A helical surface crowded with charges poses an awkward chemical problem. Its acidic and basic side chains are already well served by water, so a binder must repay the cost of burying them while also fitting the nonpolar groups in between. The target here, a hemerythrin HHE cation binding domain protein from Chrysiogenaceae, presented such a surface to a 115-residue nanobody. All structures and binding effects described here were inferred by computation, and none was observed experimentally.

Target sequence: MALIQELIHDHKELFCLLDEVRQLGVGNETGRQKLMGAKKALLAHLEKEDRHLYPKLEQASRQDPRLGKIYSSFASEMDEISRFAVAFFEHPWEEKNRLDFARDFGKLYATLRQRISREESILYREFEKLST

Starting nanobody: QVQLQESGGGLVQAGGSLRLSCAVSGIAVSDARMYWYRQAPGKQRELVAIITRLGRTSYADSAKGRFTISRDNTKNTVYLQMDNLKPEDTAVYYCNALVDAESYWGQGTQVTVSS

Structure prediction before any mutation:
Amino acid sequence: MALIQELIHDHKELFCLLDEVRQLGVGNETGRQKLMGAKKALLAHLEKEDRHLYPKLEQASRQDPRLGKIYSSFASEMDEISRFAVAFFEHPWEEKNRLDFARDFGKLYATLRQRISREESILYREFEKLST
Amino acid sequence: QVQLQESGGGLVQAGGSLRLSCAVSGIAVSDARMYWYRQAPGKQRELVAIITRLGRTSYADSAKGRFTISRDNTKNTVYLQMDNLKPEDTAVYYCNALVDAESYWGQGTQVTVSS
């Protein structure tokens, strides 16, 4: 389905940007620009899911308790991730706080990687089952 | 342009209640993830409550059972009802919207809870 293919592409684009940010750091303009690109990619991806993925899953979950448990778990985790991500990207990162940046970036990166793996292996497969 | 304007803050005694409002223009609140955050002096900004596009609500542990987020789509406004307020709830409260791949913030409203 075109939506799921787009969402998986979004994941690859996001991690390409995050990998570049990790290599460049935030002590230079190129790294900070890549960080802002990663922010925009993440927010666009979250909005695409909120507009096109979650409404269909929520509707289907009303008549399928198994799907309801899956949907609720992923939605709750998204709330936690969006909370952490917003705080992280809004922070004025500079060279002087590069150690704090590395710690918080590493946490965000690992969290997103684990989330994305579960989305592609579980959530997106459940969504595809709703399409005939 | 998207604009968020918080109101309803003020001074209140411990145990009291306040209702904060976030008036939104430029987008429909039903199209966004809406958040309330707060920031006490010298502390990091922390989440208080979320209401999603679908209307699901979620709360930080510090707010559960005392605070309620809601929205009125016809008035394009998000609310935070705060009950049983404590001095540690003293902070500037911010409304935040995630929509159109952007994050938008209001200017904040001060809440001060006296003992």
């Amino acid at each position: 389905m075109a939506l799921i293919q787009e969402l998986i592409h979004d994941h690859k684009e996001l991690f390409c940007l995050l990998d570049e940010v990790r290599q460049l750091g935030v002590g230079n303009e190129t790294g900070r620009q890549k960080l802002m690109g990663a922010k925009k990619a993440l927010l666009a991806h979250l909005e695409k899911e909120d507009r096109h993925l979650y409404p269909k899953l929520e509707q289907a979950s009303r008549q399928d308790p198994r799907l309801g448990k899956i949907y609720s778990s992923f939605a709750s985790e998204m709330d936690e991730i969006s909370r952490f991500a917003v705080a992280f990207f809004e922070h004025p990162w500079e060279e002087k706080n590069r150690l704090d940046f590395a710690r918080d970036f590493g946490k965000l990166y690992a969290t997103l990687r684990q989330r994305i793996s579960r989305e592609e292996s579980i959530l997106y497969r459940e969504f595809e089952k709703l399409s005939t | 342009q998207v604009q968020l304007q918080e109101s309803g803050g003020g001074l209140v005694q411990a145990g009291g209640s306040l209702r904060l409002s976030c008036a939104v223009s430029g987008i429909a609140v039903s199209d966004a993830r809406m958040y309330w955050y707060r920031q006490a002096p010298g502390k990091q900004r922390e989440l208080v409550a979320i209401i999603t596009r679908l209307g699901r609500t979620s709360y930080a542990d510090s707010a559960k059972g005392r605070f309620t987020i809601s929205r009125d789509n016809t008035k394009n406004t998000v609310y935070l009802q705060m009950d049983n307020l404590k001095p540690e709830d003293t902070a500037v409260y911010y409304c935040n919207a995630l929509v159109d791949a952007e994050s938008y913030w209001g200017q904040g409203t001060q809440v001060t809870v006296s003992s």

Residues are numbered sequentially along each chain, not by an antibody scheme. The nanobody began with contacts from all three of its binding loops, CDR1 to CDR3, and from its framework. Each trial mutated the best nanobody so far, the incumbent, and was compared with it.

## Trial 1: Positions 52, 56 and 98

The first trial combined Thr52→Met, Arg56→Thr and Leu98→Ile. In CDR2, Thr52 grazed the target's Asp79, while Arg56 formed a salt bridge to that residue and both packed against and hydrogen-bonded to Ala75. Leu98, in CDR3, rested on the target's Leu43 and Val86.

Computed binding went down, and the variant had no reliable pose. Threonine cannot form a salt bridge, which may have mattered, but the three effects could not be separated.

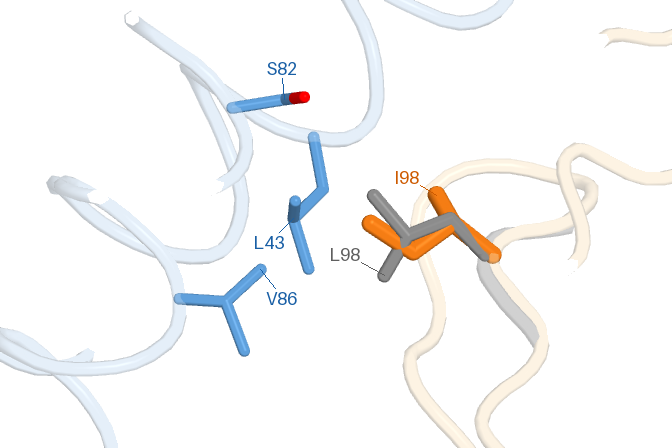
Leu98→Ile, overlaid on the earlier design's pose near the target's Leu43, Ser82 and Val86, with the old side chain gray, the new one orange and target residues blue. The close-ups each come from a single predicted structure, whose polar contacts are dashed; the text counts only contacts that most of the models share.

## Trial 2: Positions 54 and 101

Leu54→Arg was paired with Ala101→Met. The CDR2 leucine lay against the target's Tyr54, Pro55 and Glu58. The CDR3 alanine touched the target's Ala44 and hydrogen-bonded through its backbone to Glu47.

The pair lowered computed binding and left the placement uncertain. Both side chains were longer than those they replaced, so crowding was one possible cause.

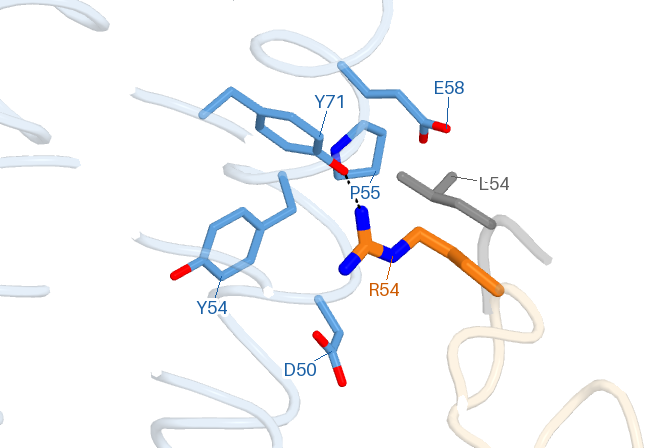
Leu54→Arg near the target's Tyr54, Pro55 and Glu58.

## Trial 3: Glutamine at 53

Arg53→Gln altered a CDR2 residue that packed on the target's Asp50 and Arg51 and hydrogen-bonded to the Asp50 backbone. Its positive charge sat close to that of Arg51.

Computed binding fell, with no dependable pose. Removing the like charge was evidently not enough, perhaps because glutamine replaced the arginine's packing poorly.

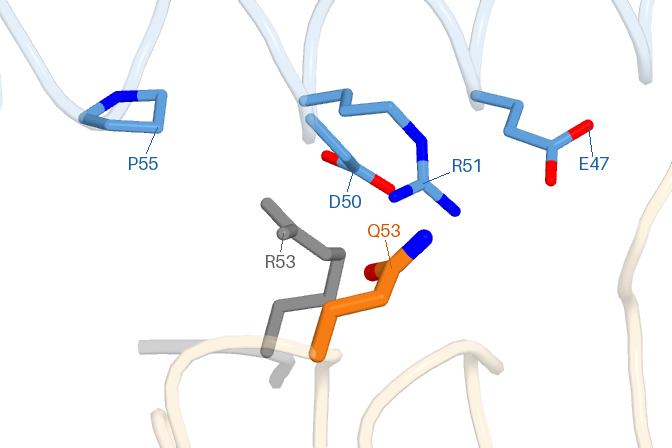
Arg53→Gln beside the target's Asp50 and Arg51.

## Trial 4: Leucine at 102

Glu102→Leu replaced the CDR3 carboxylate that formed a salt bridge with the target's Lys40.

Down went computed binding, and the complex could not be modelled with confidence. Leucine offers nothing to a lysine's charged tip, so the lost ion pair was the likely cause.

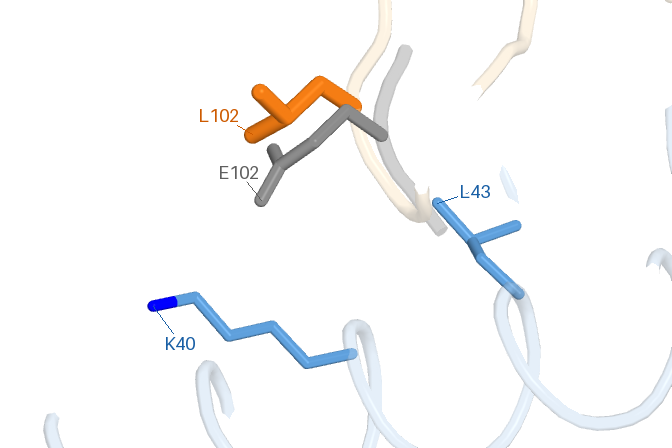
Glu102→Leu near the target's Lys40 and Leu43.

## Trial 5: Positions 56 and 100

Arg56→Gly removed the side chain that reached the target's Ala75 and Asp79. It came with Asp100→His in CDR3, where the aspartate paired with the target's Arg51 and made a backbone hydrogen bond to Glu47, despite sharing its negative charge.

Computed binding declined, again without a trustworthy pose. Two charged anchors had gone at once, and either loss might have contributed.

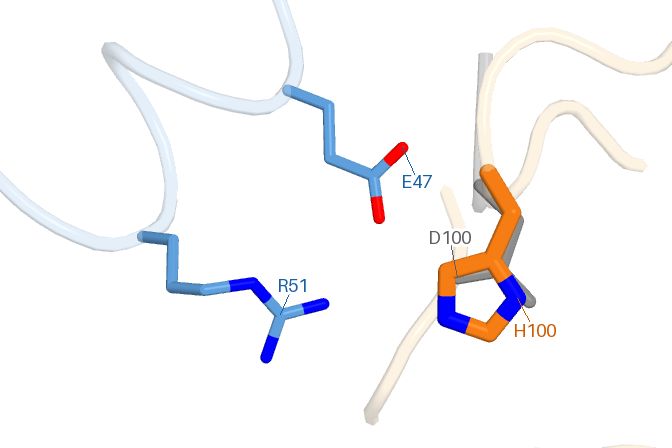
Asp100→His near the target's Glu47 and Arg51.

## Trial 6: Positions 100 and 103

Asp100→His, at the residue beside the target's Glu47 and Arg51, was now combined with Ser103→Leu. This CDR3 serine only brushed the target's Leu43 and Glu90.

Computed binding went up, and the variant became the incumbent. His100 kept the backbone bond to Glu47, shedding both the repulsion and the salt bridge. Leu103 packed on the target's Leu43, Val86 and Glu90, and framework Trp105 gained a hydrogen bond to Glu90. The binder's Leu54 and Leu98 each lost some packing. Better coverage of the nonpolar patch may have helped, although neither mutation was isolated here.

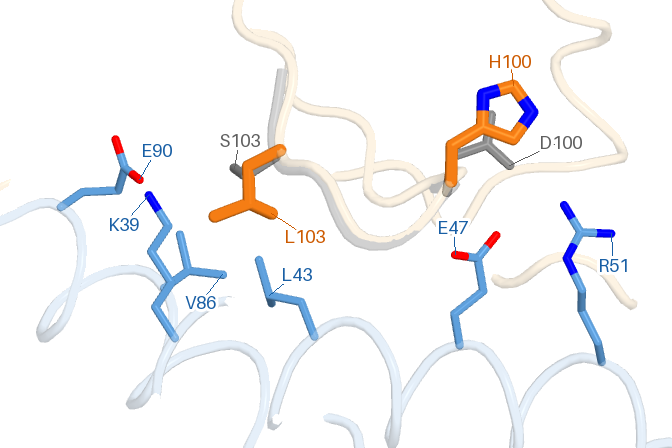
Ser103→Leu and Asp100→His with the target's Leu43, Glu47, Arg51, Val86 and Glu90.

## Trial 7: Tyrosines at 33 and 53

Arg33→Tyr and Arg53→Tyr exchanged two cations for aromatic rings. Arg33, in CDR1, formed salt bridges to the target's Asp50 and Asp79. Arg53 bonded to the target's Asp50 backbone and lay against Arg51.

Computed binding dropped sharply, and no convincing pose emerged. Depriving the aspartates of their partner at position 33 was a plausible cause, as was the bulk of the rings.

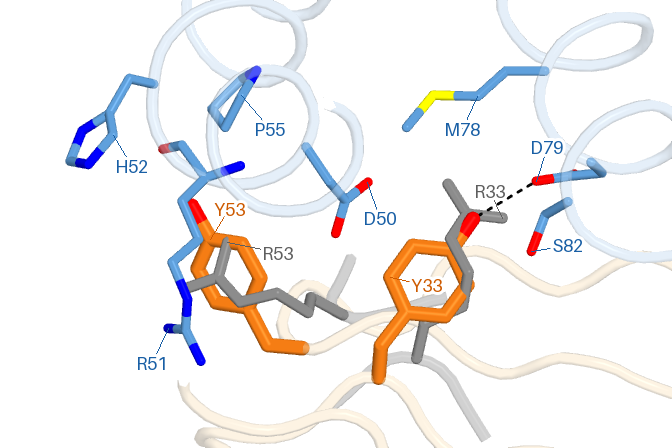
Arg33→Tyr and Arg53→Tyr near the target's Asp50, Arg51 and Asp79.

## Trial 8: Glycine at 101

Ala101→Gly deleted the methyl group that touched the target's Ala44, at a residue whose backbone bonded to Glu47.

The result was lower computed binding. The backbone bond survived, but the packing did not. Even a methyl group appeared to count here, and glycine may also have loosened the loop.

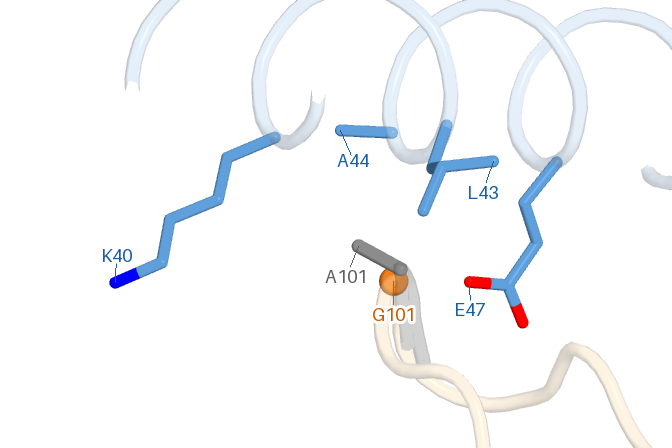
Ala101→Gly beside the target's Ala44 and Glu47.

## Trial 9: Positions 52, 56 and 98 revisited

This trial introduced Thr52→Ile, Arg56→Glu and Leu98→Pro. Thr52 lightly touched the target's Asp79, Arg56 paired with it and packed on Ala75, and Leu98 contacted Leu43.

Computed binding went far down, and the pose was unresolved. Glutamate would turn attraction to Asp79 into repulsion, while proline could distort the base of CDR3. Either might explain the loss.

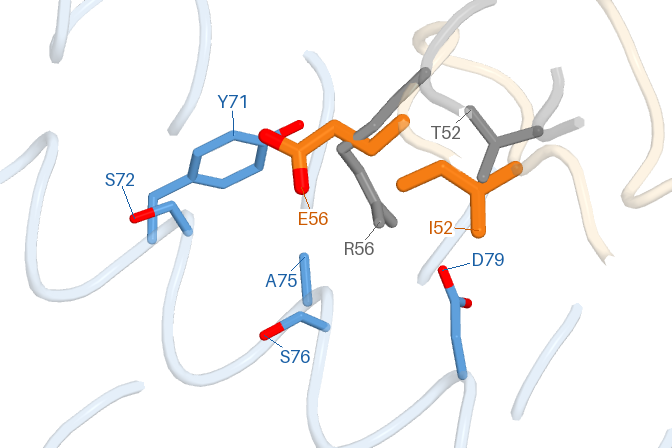
Arg56→Glu and Thr52→Ile near the target's Ala75 and Asp79.

## Trial 10: Positions 54 and 99

Leu54→Asp accompanied Val99→Phe. The leucine packed on the target's Pro55 and Glu58, whereas the CDR3 valine scarcely reached Glu47 and Arg51.

Together they reduced computed binding. Asp54 merely grazed the target's Tyr71, Phe99 made only marginal contact with Glu47, and the binder's Tyr35 lost its hydrogen bond to the target's Ser82. A carboxylate probably suited the neighborhood of Glu58 poorly, and the larger ring added no packing in return.

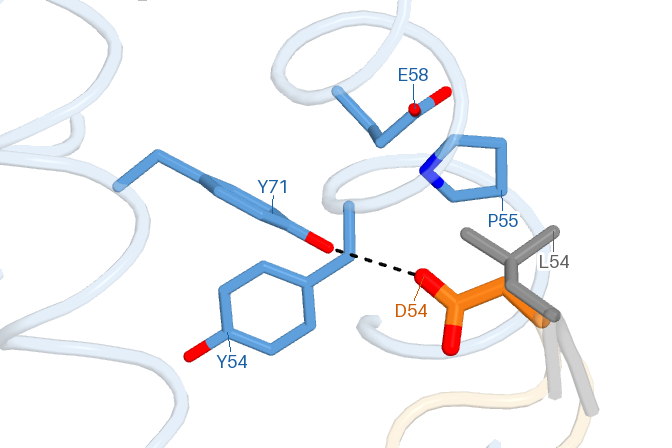
Leu54→Asp with the target's Pro55, Glu58 and Tyr71.

## Trial 11: Isoleucine at 53

Arg53→Ile put a branched hydrocarbon where arginine had bonded to the target's Asp50 backbone and pressed against the like-charged Arg51.

Computed binding rose, giving a new incumbent. Ile53 packed on Asp50, and Ser58 in CDR2 gained a hydrogen bond to the target's Asp79. Since neutral glutamine had done worse than arginine, the benefit probably came from compact nonpolar packing together with relief of the repulsion.

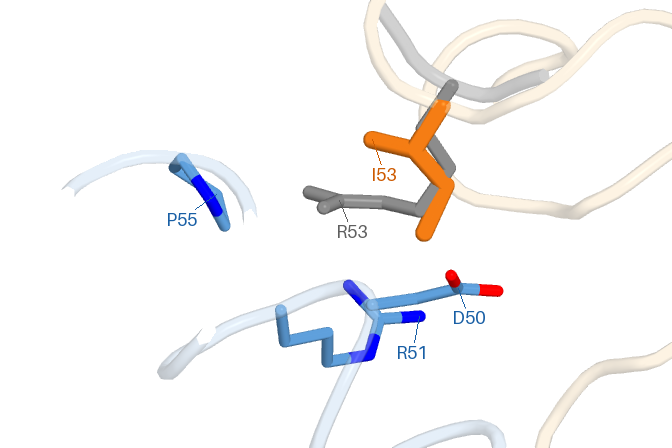
Arg53→Ile beside the target's Asp50 and Arg51.

## Trial 12: Positions 54, 98 and 103

Three leucines were replaced through Leu54→Pro, Leu98→Ser and Leu103→Ser, the last restoring the starting residue. Leu54 packed on the target's Tyr54, Pro55 and Glu58, Leu98 on Leu43, and Leu103 on Leu43, Val86 and Glu90.

Computed binding went up by a large margin, and all three mutations were carried forward. Pro54 packed on the target's Asp50, Ser98 just touched Leu43, and Ser103 hydrogen-bonded to Glu90.

Contacts also shifted elsewhere. The binder's Asp31 gained a salt bridge to the target's Arg51, Arg33 packed on Leu46, and Tyr35 packed on Val86. Meanwhile, the binder's Arg33 and Ile50 lost contacts with the target's Asp79, and its Tyr37 left Val86. Smaller side chains may have let the nanobody settle differently against the helices, but no single mutation could claim the gain.

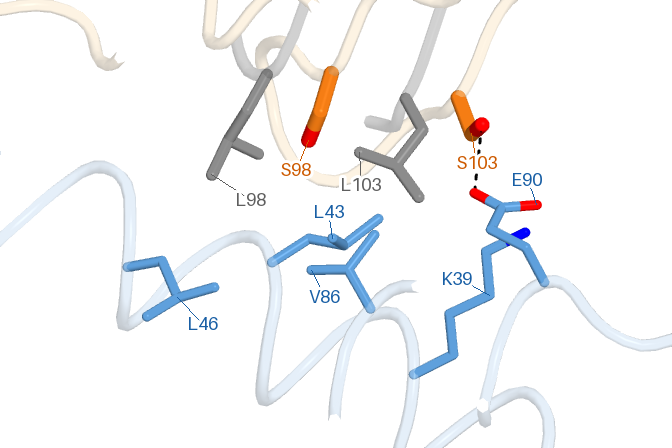
Leu103→Ser and Leu98→Ser near the target's Leu43, Val86 and Glu90.

## Trial 13: Positions 58 and 101

Ser58→Asn was tested with Ala101→Gly. Ser58 packed on the target's Asp79 and hydrogen-bonded to Arg83, while Ala101 now lay against both Lys40 and Ala44.

Computed binding was essentially unchanged, so the incumbent stayed. Asn58 kept the serine's contacts and added a hydrogen bond to the target's Glu80. Gly101 lost the alanine's packing but, like Ser98, gained a bond to the target's Glu47. The binder's Arg56 slipped off the target's Tyr54. Gains and losses seemed to cancel.

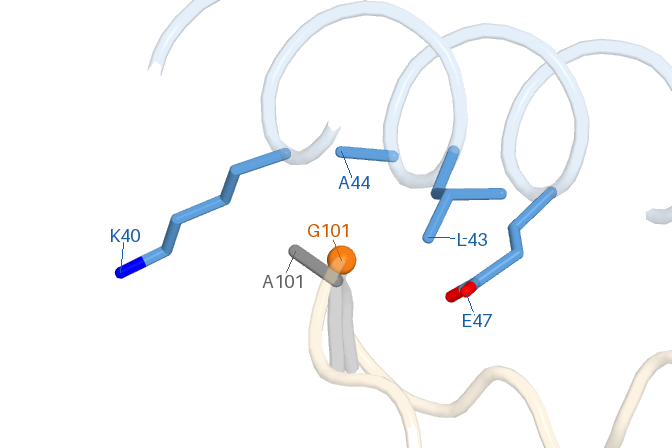
Ala101→Gly with the target's Lys40, Ala44 and Glu47.

## Trial 14: Positions 58, 100 and 101

His100→Asp joined Ser58→Asn and Ala101→Gly. The histidine's backbone bonded to the target's Glu47, the serine contacted Asp79 and Arg83, and the alanine touched Lys40 and Ala44.

Once more, computed binding held level and the incumbent remained. Contacts resembled those of the previous trial, with Asn58 also packing on the target's Glu80. Asp100 kept the backbone bond, and its charge near Glu47 carried no evident cost.

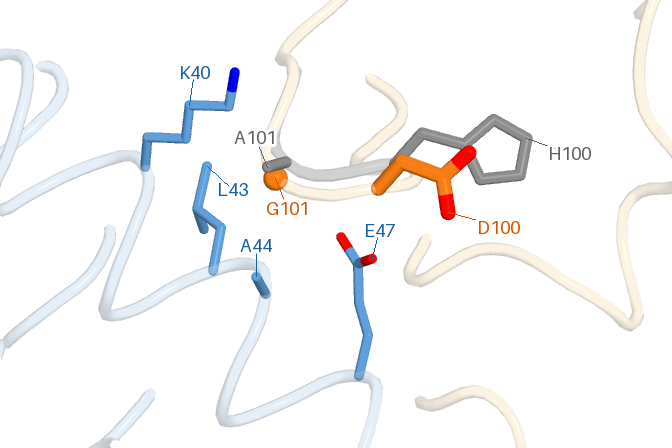
Ala101→Gly and His100→Asp near the target's Lys40, Ala44 and Glu47.

## Trial 15: Glycine at 101 revisited

Ala101→Gly was made alone, removing the methyl group that met the target's Lys40 and Ala44.

This time computed binding went down. Gly101 and Ser98 bonded to the target's Glu47, but the alanine's packing vanished. The binder's Arg56 also left the target's Tyr54, and framework Arg45 lost its bond to the Glu90 backbone. Comparison with trial 13 suggested that Asn58 had offset a cost of glycine.

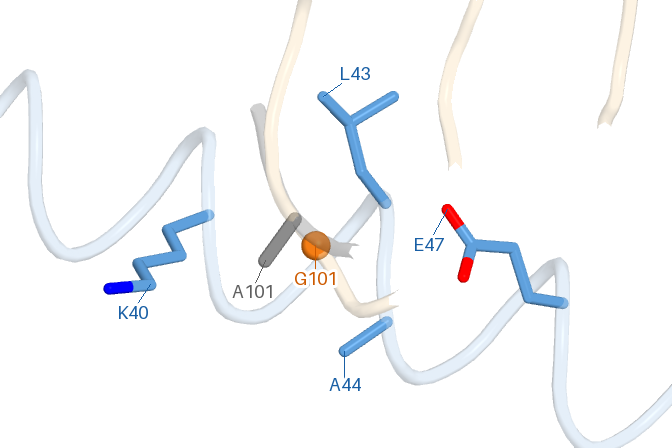
Ala101→Gly facing the target's Lys40, Leu43, Ala44 and Glu47.

## Trial 16: Arginine at 53

Ile53→Arg restored the starting residue. By now the isoleucine packed on the target's Glu47, Asp50 and Arg51, with a backbone hydrogen bond to Asp50.

A steep fall in computed binding followed. Arg53 packed on the same residues and even formed a salt bridge with Glu47, but it lost the backbone bond and returned a positive charge beside Arg51. Although the binder's Tyr37 regained the target's Val86, its Arg45, Leu47 and Arg56 all lost contacts. The new ion pair apparently could not pay for the repulsion and the disturbed fit.

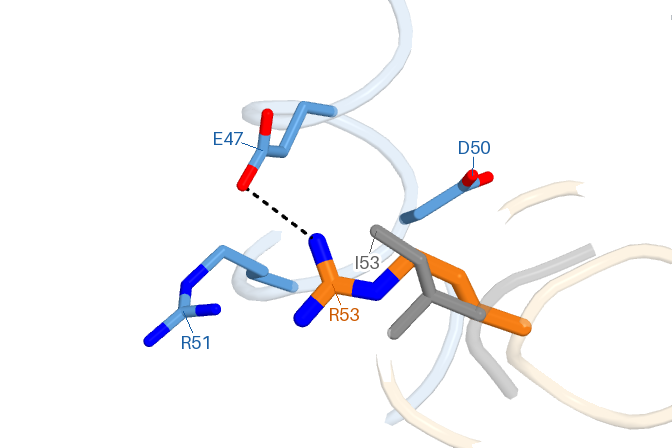
Ile53→Arg among the target's Glu47, Asp50 and Arg51.

## Trial 17: Positions 56 and 99

Arg56→Gly was combined with Val99→Ile. The arginine packed on the target's Tyr54, Ala75 and Asp79 and formed a salt bridge with the last. The valine only skimmed Glu47 and Arg51.

Computed binding decreased. Gly56 hardly reached Asp79, and Ile99 remained as peripheral as valine. The binder's Ser58 gained packing on the target's Arg83, but its Arg45, Ile53 and Ala101 each lost a contact. Removal of the arginine was the likelier cause, though it was not tested alone.

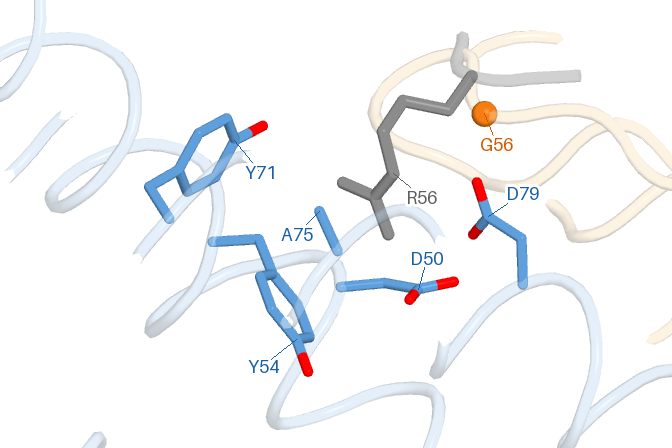
Arg56→Gly near the target's Tyr54, Ala75 and Asp79.

## Trial 18: Aspartate at 100

His100→Asp was tested by itself, at the residue whose backbone bonded to the target's Glu47.

Computed binding stayed about the same, and histidine was retained. Aspartate preserved the bond while placing a like charge near Glu47. A contact made through the main chain would explain this tolerance.

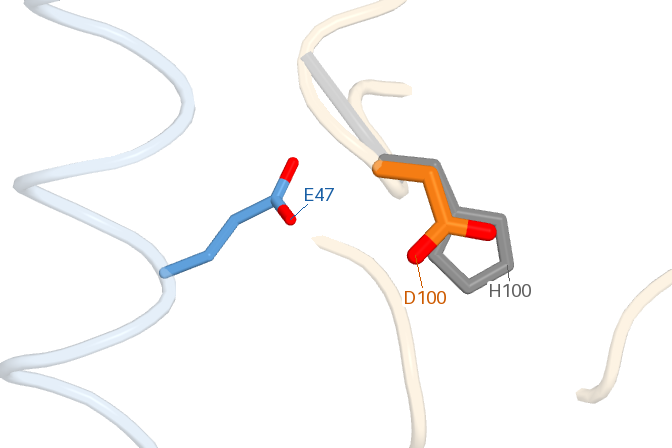
His100→Asp beside the target's Glu47.

## The design and its target

The best design overall was the one from trial 12, carrying Arg53→Ile, Leu54→Pro, Leu98→Ser and Asp100→His relative to the start. Its computed binding was far above that of the starting nanobody, and its interface was predicted with confidence.

Final nanobody: QVQLQESGGGLVQAGGSLRLSCAVSGIAVSDARMYWYRQAPGKQRELVAIITIPGRTSYADSAKGRFTISRDNTKNTVYLQMDNLKPEDTAVYYCNASVHAESYWGQGTQVTVSS

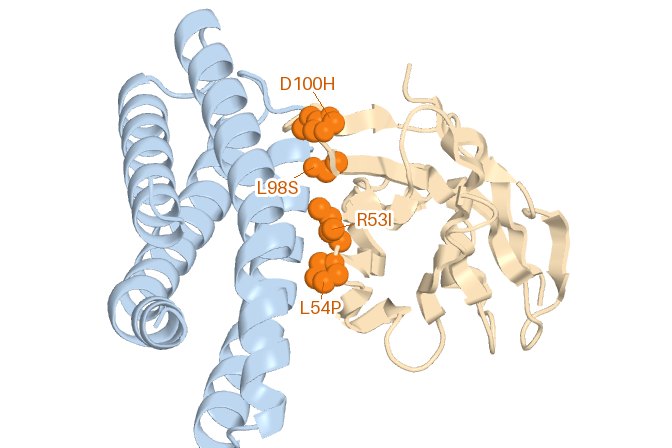
The whole final complex, with the target pale blue, the binder pale orange and side chains that differ from the start shown as orange spheres.

The predictions favored charged binder residues with well-placed partners on the target: Arg33 with Asp50, Arg56 with Asp79, Glu102 with Lys40 and Asp31 with Arg51. Of these, only Glu102 was tested alone, and Asp31 was never mutated. The binder's Tyr35 and Leu47 covered the target's Val86, while its Tyr37, Arg45 and Trp105 gathered around Glu90.

The clearest predicted preferences on the binder were for compact, nonpolar isoleucine at 53, against the target's Glu47, Asp50 and Arg51, and for alanine at 101, against Lys40 and Ala44. Proline at 54 and serines at 98 and 103 were favored as a set. Position 100 accepted histidine or aspartate, and position 58 appeared to suit a small polar side chain able to bond to the target's Arg83.

The predictions argued against removing the binder's paired charges, placing arginine at 53 beside the target's Arg51, or trimming position 101 to glycine without compensation. They also gave no support to simply adding hydrophobic bulk, since this surface appeared to reward closely fitting side chains set among well-matched charges.